# Reshaping a nanobody against a MarR-type protein

The target was an HTH MarR-type domain-containing protein, and the binder a 115-residue nanobody.

Target sequence: MDFLLFYDSKKKGDTMTYLEKWFDFNRRQKEIESLLEETIAQQSEQSLTLKEFYLLYYLDLAEEKSLRQIDLPDKLHLSPSAVSRMVARLEAKNCGLLSRMCCHQDRRSSFICLTNDGQKTLASLQKTVEESLEAGLDFLI

Starting nanobody: QVQLQESGGGLVQAGGSLRLSCAVSGITVSTAHMYWYRQAPGKQRELVAIIFTVGITFYADSAKGRFTISRDNTKNTVYLQMDNLKPEDTAVYYCNAYRNSVHYWGQGTQVTVSS

Computed backbone of the complex, before any changes:
Amino acid sequence: MDFLLFYDSKKKGDTMTYLEKWFDFNRRQKEIESLLEETIAQQSEQSLTLKEFYLLYYLDLAEEKSLRQIDLPDKLHLSPSAVSRMVARLEAKNCGLLSRMCCHQDRRSSFICLTNDGQKTLASLQKTVEESLEAGLDFLI
Amino acid sequence: QVQLQESGGGLVQAGGSLRLSCAVSGITVSTAHMYWYRQAPGKQRELVAIIFTVGITFYADSAKGRFTISRDNTKNTVYLQMDNLKPEDTAVYYCNAYRNSVHYWGQGTQVTVSS
């Protein structure tokens, strides 16, 4: 998607090389990720990371609000060990946003599910994240 | 009643500095995303800077390194510090607050940079 290249073209003309356009796109993406990371951390009691927010989001979209743990590394672009640490943190007593004790009938795989607290946390964060993205719309387009 | 009032504009020589202020009433500035926009005669309004509720700031390429957006929550005021001003910075500068899907606009303050 050449969205950022189109935007820069309208502002700077067509004098940038493709490598310069790539670096400009990458910089803007990192700025937006910083905004989201800070928004999520400040607006959650648990000081969630961006990847933890993505995990909650993917669980909410999934059937019965659950996913197999083995599928998470590919969805999150993380190693299996990083996923395991993240799941453990979010399941811990002082967090409680997800659980391995799901009501899922299939017992052959380890499932991770979004708890009621997880759903409430996600709903609140999603609203705030959406507003931050809307606020930065002119920068994004 | 949300009201935004800009001040601090005026005539300045190229290379000079100005600080714009936006006094806000009716909402708390830390609960809104706060912007400075500008519009030169015959041109489209353009974003200059934003400070998000969480304190992160973004700048247009034309403003980076020269302009600084900030806020003072005790005075409920947003600032735009403009350094190394150029004639192309000549415009009406507008303060804007975005909160709960609503934009609130100030009246604008004129900045004129002479060569």
């Amino acid at each position: 998607m050449d969205f950022l290249l189109f935007y820069d073209s309208k502002k700077k003309g067509d004098t940038m090389t493709y490598l310069e356009k790539w670096f400009d796109f990458n910089r803007r993406q990192k700025e937006i990720e910083s905004l989201l990371e800070e928004t999520i951390a400040q607006q959650s009691e648990q000081s969630l990371t961006l990847k933890e927010f993505y995990l909650l989001y993917y669980l909410d979209l999934a059937e019965e609000k659950s996913l197999r743990q083995i599928d998470l590394p590919d969805k999150l672009h993380l190693s299996p060990s990083a996923v395991s640490r993240m799941v453990a943190r979010l399941e811990a007593k002082n967090c409680g946003l997800l659980s391995r004790m799901c009501c899922h009938q299939d017992r052959r795989s380890s499932f991770i599910c979004l708890t009621n607290d997880g759903q409430k946390t996600l709903a609140s964060l999603q609203k705030t994240v959406e507003e931050s993205l809307e606020a930065g719309l002119d920068f994004l387009i | 009643q949300v009201q935004l009032q800009e001040s601090g504009g005026g005539l300045v020589q190229a290379g000079g500095s100005l600080r714009l202020s936006c006094a806000v009433s009716g909402i708390t500035v830390s609960t809104a995303h706060m912007y400075w926009y500008r519009q030169a005669p015959g041109k489209q309004r353009e974003l200059v800077a934003i400070i998000f509720t969480v304190g992160i700031t973004f700048y247009a390429d034309s403003a980076k390194g020269r302009f600084t957006i900030s806020r003072d929550n005790t005075k409920n005021t947003v600032y735009l510090q403009m350094d190394n001003l150029k004639p192309e910075d000549t415009a009406v500068y507008y303060c804007n607050a975005y909160r709960n899907s609503v934009h609130y606009w100030g009246q604008g303050t004129q900045v004129t940079v002479s060569s």

All structures and binding outcomes here were computed, not measured. Numbering runs sequentially along each chain, without an antibody scheme.

The nanobody began against a helical surface. Its CDR2 residues F52, V54, I56 and F58 covered a patch around target L35, while H33 and Y35 in CDR1 met target A135. In CDR3, Y98 and N100 reached target E134 and E131, respectively.

## Y98F

Binder Y98 packed against target E134 and A135 and hydrogen-bonded to E134. The Y98F variant showed better predicted binding and became the current lead.

F98 gave up the hydrogen bond but added packing against target E131, and binder S101 gained a backbone hydrogen bond to that glutamate. The ring apparently mattered more than its hydroxyl.

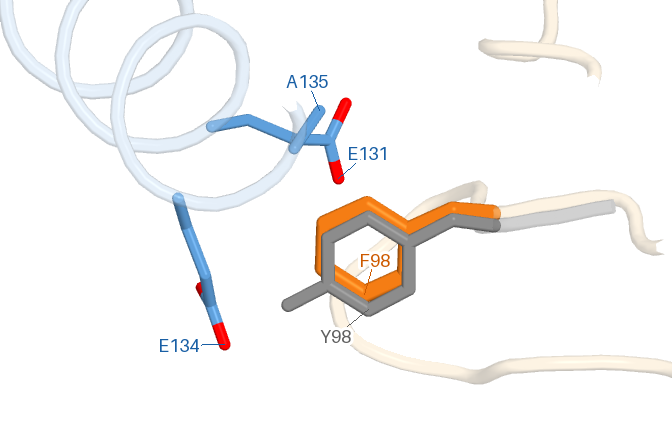
Y98F beside target E131, E134 and A135, with the old side chain gray, the new one orange and the target blue. Dashes in these pictures mark polar contacts in a single prediction; only those that persist from model to model count as bonds in the text.

## Y35W, V54T, F58L and F98D

Binder Y35 hydrogen-bonded to target A135's backbone, V54 touched E38, T39 and Q42, F58 covered E31, I32, L35 and F139, and F98 lay beside E134. Changing all four brought a steep decline in predicted binding.

No reliable pose emerged. An aspartate at 98, between target glutamates, is one plausible cause.

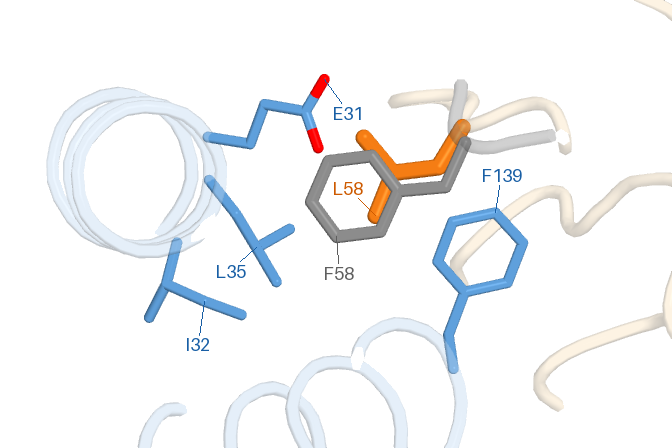
F58L with target E31, I32, L35 and F139.

## F52Y and F58M

Binder F52 rested on target L35, A135 and G136, and F58 shared L35. With F52Y and F58M, what followed was impaired binding in the model.

Y52 hydrogen-bonded to target G136's backbone but lost A135, while M58 lost L35. Thinner packing may explain the result, though neither change was isolated.

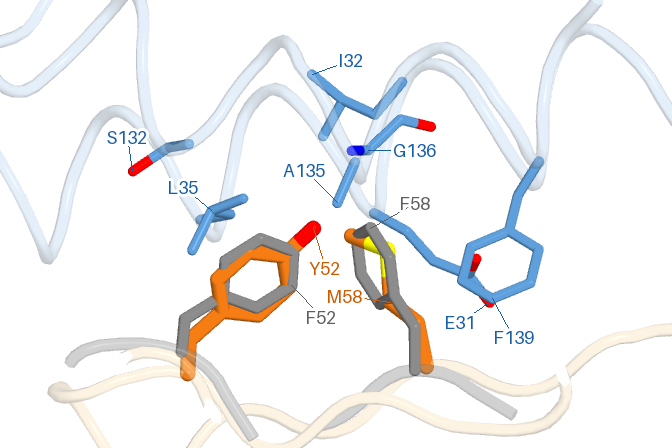
F52Y and F58M among target E31, I32, L35, S132, A135, G136 and F139.

## I56M and F98N

Binder I56 packed against target L35 and E38, and F98 against E131, E134 and A135. With I56M and F98N, the nanobody was predicted to grip less well.

M56 added target S34, but N98 only grazed E134, and binder Y35 and V54 lost their hydrogen bonds. A small amide probably could not replace the ring's broad surface.

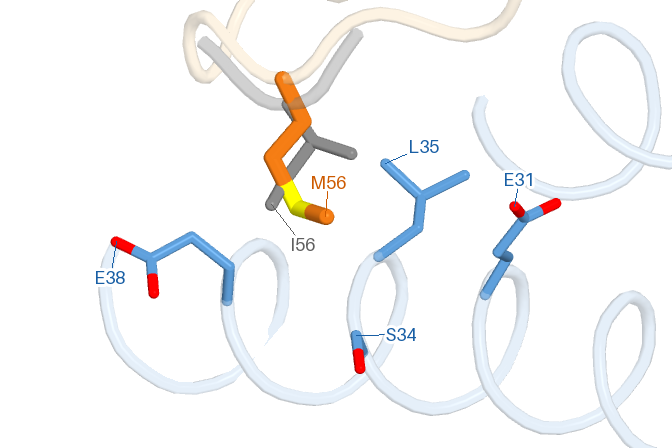
I56M with target E31, S34, L35 and E38.

## F58Q and F98H

These changes replaced the binder rings lying on target I32 and L35 (F58) and on E131, E134 and A135 (F98). The variant showed poorer computed binding.

Q58 reached target L140 but left I32 and L35, and H98 kept only E134. Both replacements are more polar, which likely suited these packing sites less well.

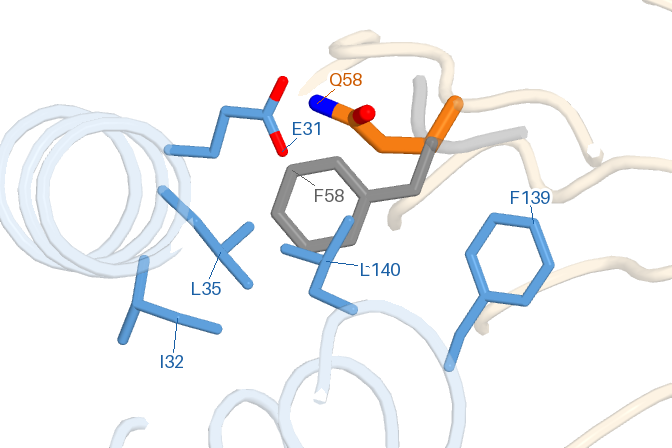
F58Q with target E31, I32, L35, F139 and L140.

## V54P, I56L, F58Y and F98I

Binder V54, I56 and F58 lined the target helix from E31 to Q42, while F98 sat over E134. After these four changes, predicted binding fell sharply.

The pose was too uncertain to read. Proline restricts the backbone and may have distorted CDR2, but this design also removed the ring at 98.

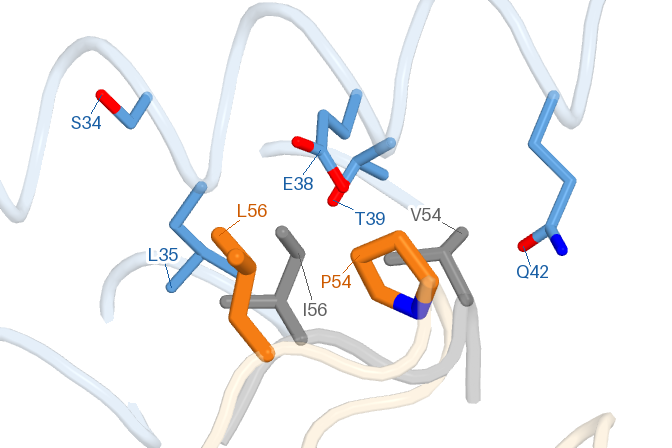
V54P and I56L near target S34, L35, E38, T39 and Q42.

## H33D and Y59K

Binder H33 packed against target E131, S132 and A135, whereas Y59 just brushed F139. H33D and Y59K together severely impaired modelled binding.

There was no dependable pose, although repulsion between binder D33 and target E131 would be a reasonable explanation.

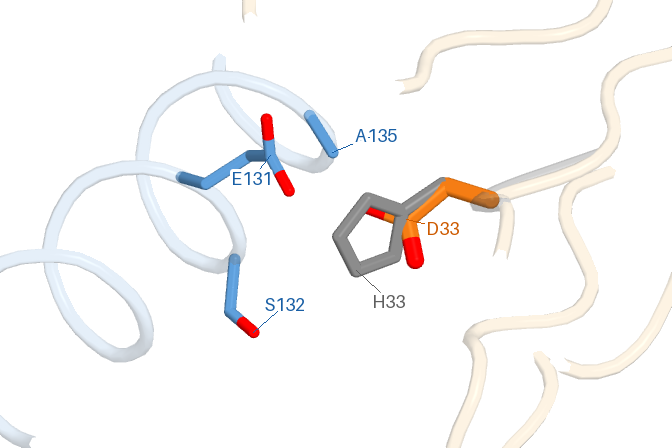
H33D laid onto the earlier design's pose, with target E131, S132 and A135.

## Y35D, F52S, Y59S and F98L

Binder Y35, F52 and F98 all touched target A135, and Y59 skimmed F139. With all four replaced, the expected grip was far weaker.

The model found no convincing placement. Losing so many aromatic side chains probably stripped away too much packing surface.

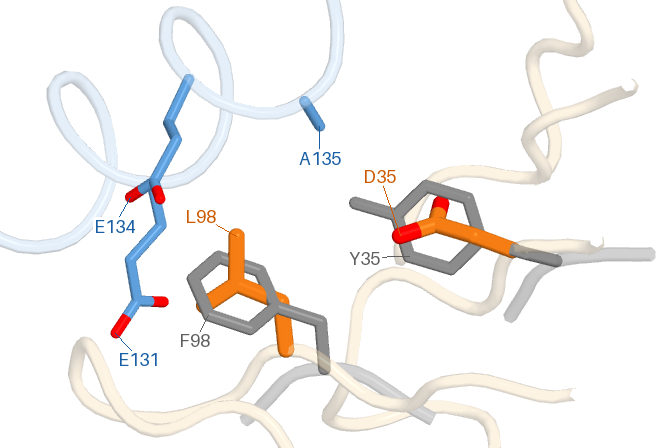
F98L and Y35D with target E131, E134 and A135.

## F52K and V54I

Binder F52 bridged target L35 and A135, and V54 met E38, T39 and Q42. The F52K and V54I variant showed much poorer predicted binding.

No trustworthy pose resulted. Burying a charged lysine against nonpolar residues would be costly, though the bulkier I54 may have contributed.

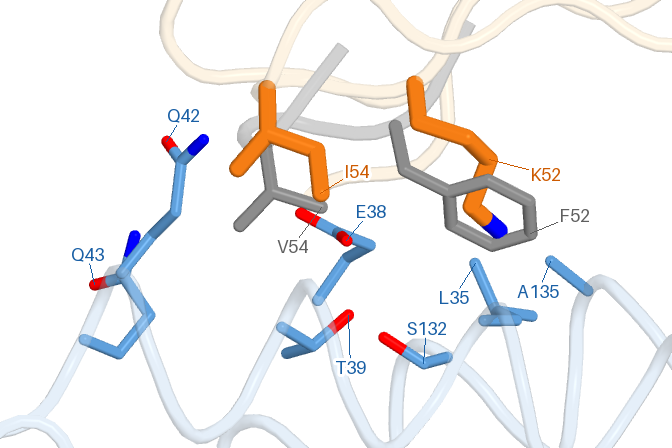
V54I and F52K with target L35, E38, T39, Q42, Q43, S132 and A135.

## T53R and F58M

Binder T53 had no consistent target contact, while F58 covered E31, I32, L35 and F139. The predicted outcome of T53R with F58M was an improvement, making this the current lead, with F98 retained.

M58 kept all those partners this time, and R53 lightly touched target Q43 and E131. Positive charge may suit this acidic surface, but the contacts do not clearly explain the gain.

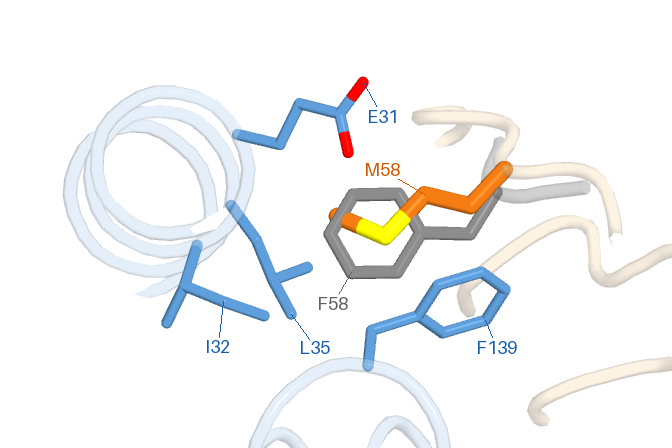
F58M with target E31, I32, L35 and F139.

## T28A, F98L, N100D and S101G

Binder T28 made no stable contact, F98 packed on target E131, E134 and A135, and N100 and S101 formed backbone hydrogen bonds to E131. Changing all four weakened computed binding.

The backbone bonds survived and A28 stayed uninvolved. However, L98 lost target E134, and D100 put negative charge near E131. Either could account for the decline.

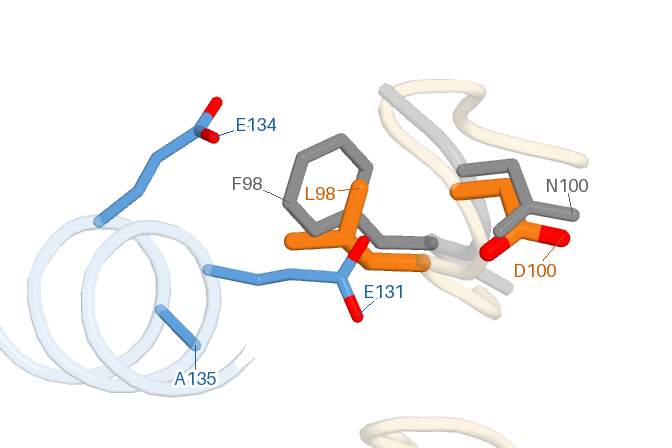
F98L and N100D with target E131, E134 and A135.

## Y35P, F52Y, R99K and S101R

Binder Y35 and F52 both touched target A135, R99 grazed E131, and S101 made a backbone hydrogen bond to E131. With these four changes, the nanobody was predicted to grip better. It became the current lead, keeping R53, M58 and F98.

R101 kept the backbone bond and added packing and a salt bridge with target E134. Y52 preserved the old ring's contacts, K99 still grazed E131, and P35 had no lasting contact. Elsewhere, binder L47 and Y59 gained backbone hydrogen bonds to target D138 and R28, respectively. The salt bridge is an appealing explanation, but no change was tested alone.

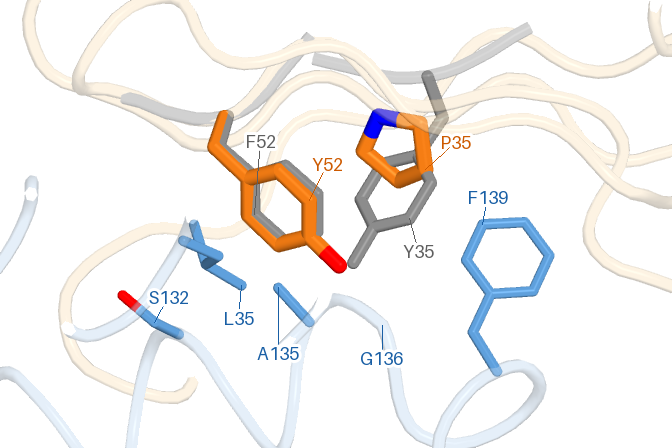
F52Y and Y35P with target L35, S132, A135, G136 and F139.

## F98M

Binder F98 still lay across target E131, E134 and A135. The F98M variant showed far poorer predicted binding.

M98 lost target A135, binder L47 and Y52 both lost G136, and L47's bond to D138 disappeared. This single change suggests that the rigid ring helped seat the wider interface in a way a flexible chain could not.

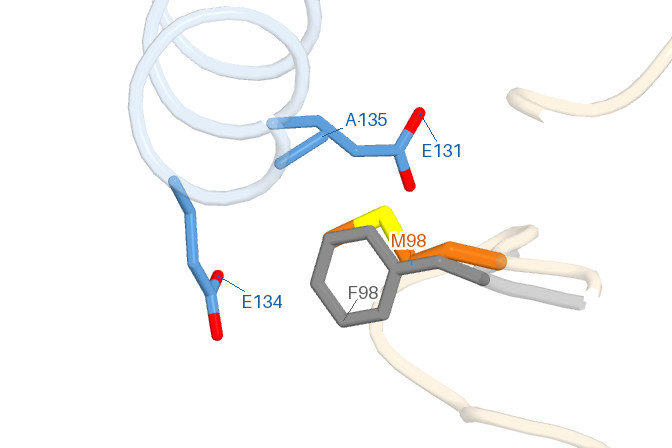
F98M with target E131, E134 and A135.

## V54I, M58D, Y59F and N100T

Binder V54 touched target E38 and Q42, and M58 covered E31, I32, L35 and F139. Y59 and N100 made backbone hydrogen bonds to target R28 and E131. These four changes produced a large drop in modelled binding.

Both backbone bonds persisted, and I54 added target T39. D58 formed a salt bridge with target R28, but sat near negatively charged E31 and abandoned I32 and L35. That trade probably cost more than it returned.

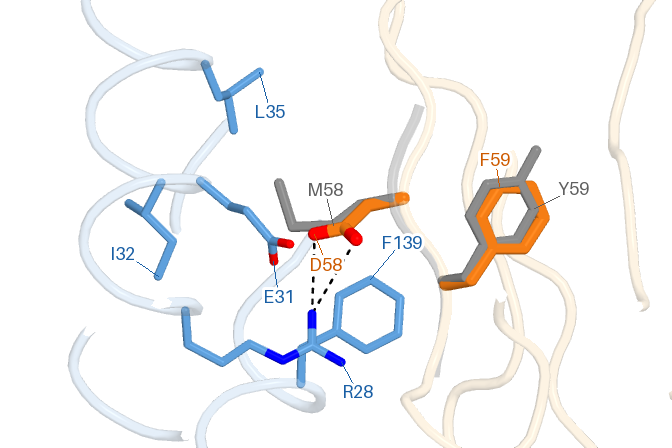
M58D and Y59F with target R28, E31, I32, L35 and F139.

## M58I

Binder M58 packed against target E31, I32, L35 and F139. Changing it to isoleucine had essentially no net effect on predicted binding, so the current lead kept methionine.

I58 retained only target E31 and F139, and binder Y52 lost A135 and G136. The contacts do not explain this tolerance, though staying nonpolar may have helped.

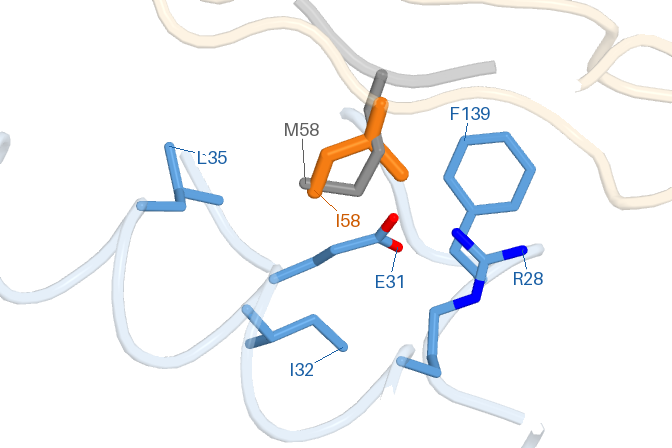
M58I with target R28, E31, I32, L35 and F139.

## I50V, R53F, V54L and N100G

Binder I50 packed on target A135 and F139, R53 brushed Q43, T128 and E131, V54 met E38 and Q42, and N100 made a backbone hydrogen bond to E131. With all four changed, the predicted grip was much worse.

No credible pose remained. Reshaped CDR2 packing or the lost positive charge could be responsible.

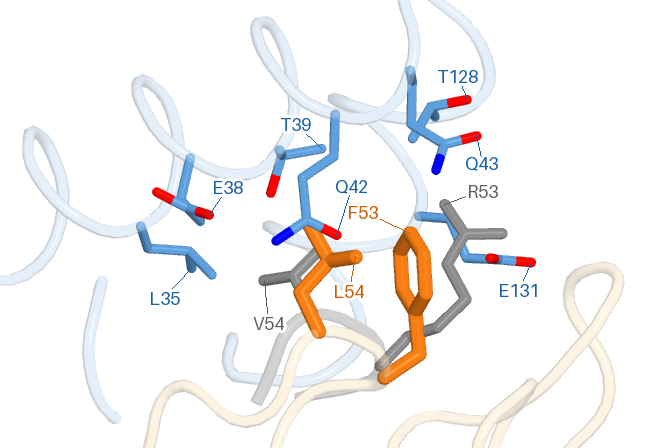
V54L and R53F laid onto the earlier design's pose, with target L35, E38, T39, Q42, Q43, T128 and E131.

## I50H, R53M, V54I and Y59I

The same binder contacts at I50, R53 and V54 were in play, along with Y59's backbone bond to target R28. This variant showed far weaker computed binding.

Its placement was again uncertain. A polar histidine may have fitted poorly against target A135 and F139, but the changes cannot be separated.

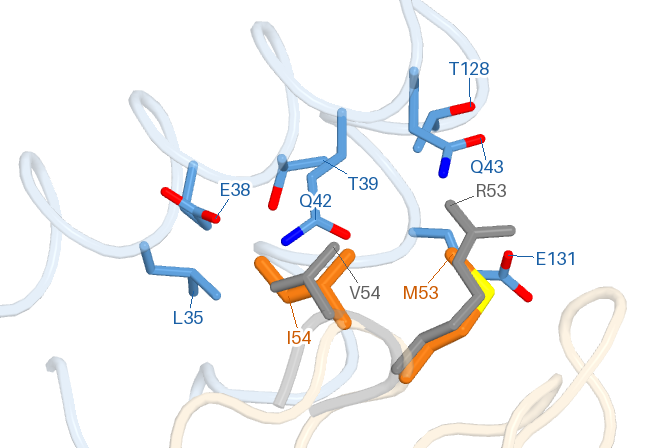
V54I and R53M with target L35, E38, T39, Q42, Q43, T128 and E131.

## The final design

The best design overall carried Y35P, F52Y, T53R, F58M, Y98F, R99K and S101R. It was predicted to bind far better than the start, with moderate confidence in the modelled interface.

Final sequence: QVQLQESGGGLVQAGGSLRLSCAVSGITVSTAHMPWYRQAPGKQRELVAIIYRVGITMYADSAKGRFTISRDNTKNTVYLQMDNLKPEDTAVYYCNAFKNRVHYWGQGTQVTVSS

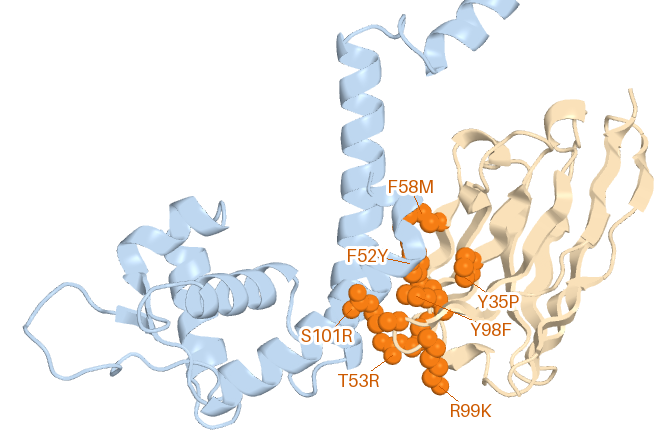
The final complex, with the target pale blue, the binder pale orange and side chains that differ from the start shown as orange spheres.

## What this target wants

The predictions favor a nonpolar center with complementary charges around it. The clearest preference was at binder position 98, where phenylalanine, lying over target E131, E134 and A135, outperformed both tyrosine and methionine in single changes.

Target L35, A135 and F139 supported much of the remaining packing. The favored designs covered them with binder I50, an aromatic ring at 52, I56 and a nonpolar residue at 58, where methionine and isoleucine fared alike. They also kept H33 beside target E131, L47 against D138 and V54 against E38 and Q42. Every design replacing V54 did much worse, though always alongside other changes.

Around that center, the final model paired binder R101 with target E134, K64 with E31, and D61 with K12, R27 and R28, while R53 lay near E131. The predictions argue against acidic side chains at binder 33, 98 or 100, against charged or strongly polar ones at 52 or 58, and against giving up the ring at 98. Apart from that last point, these cautions come from combined changes and are less certain.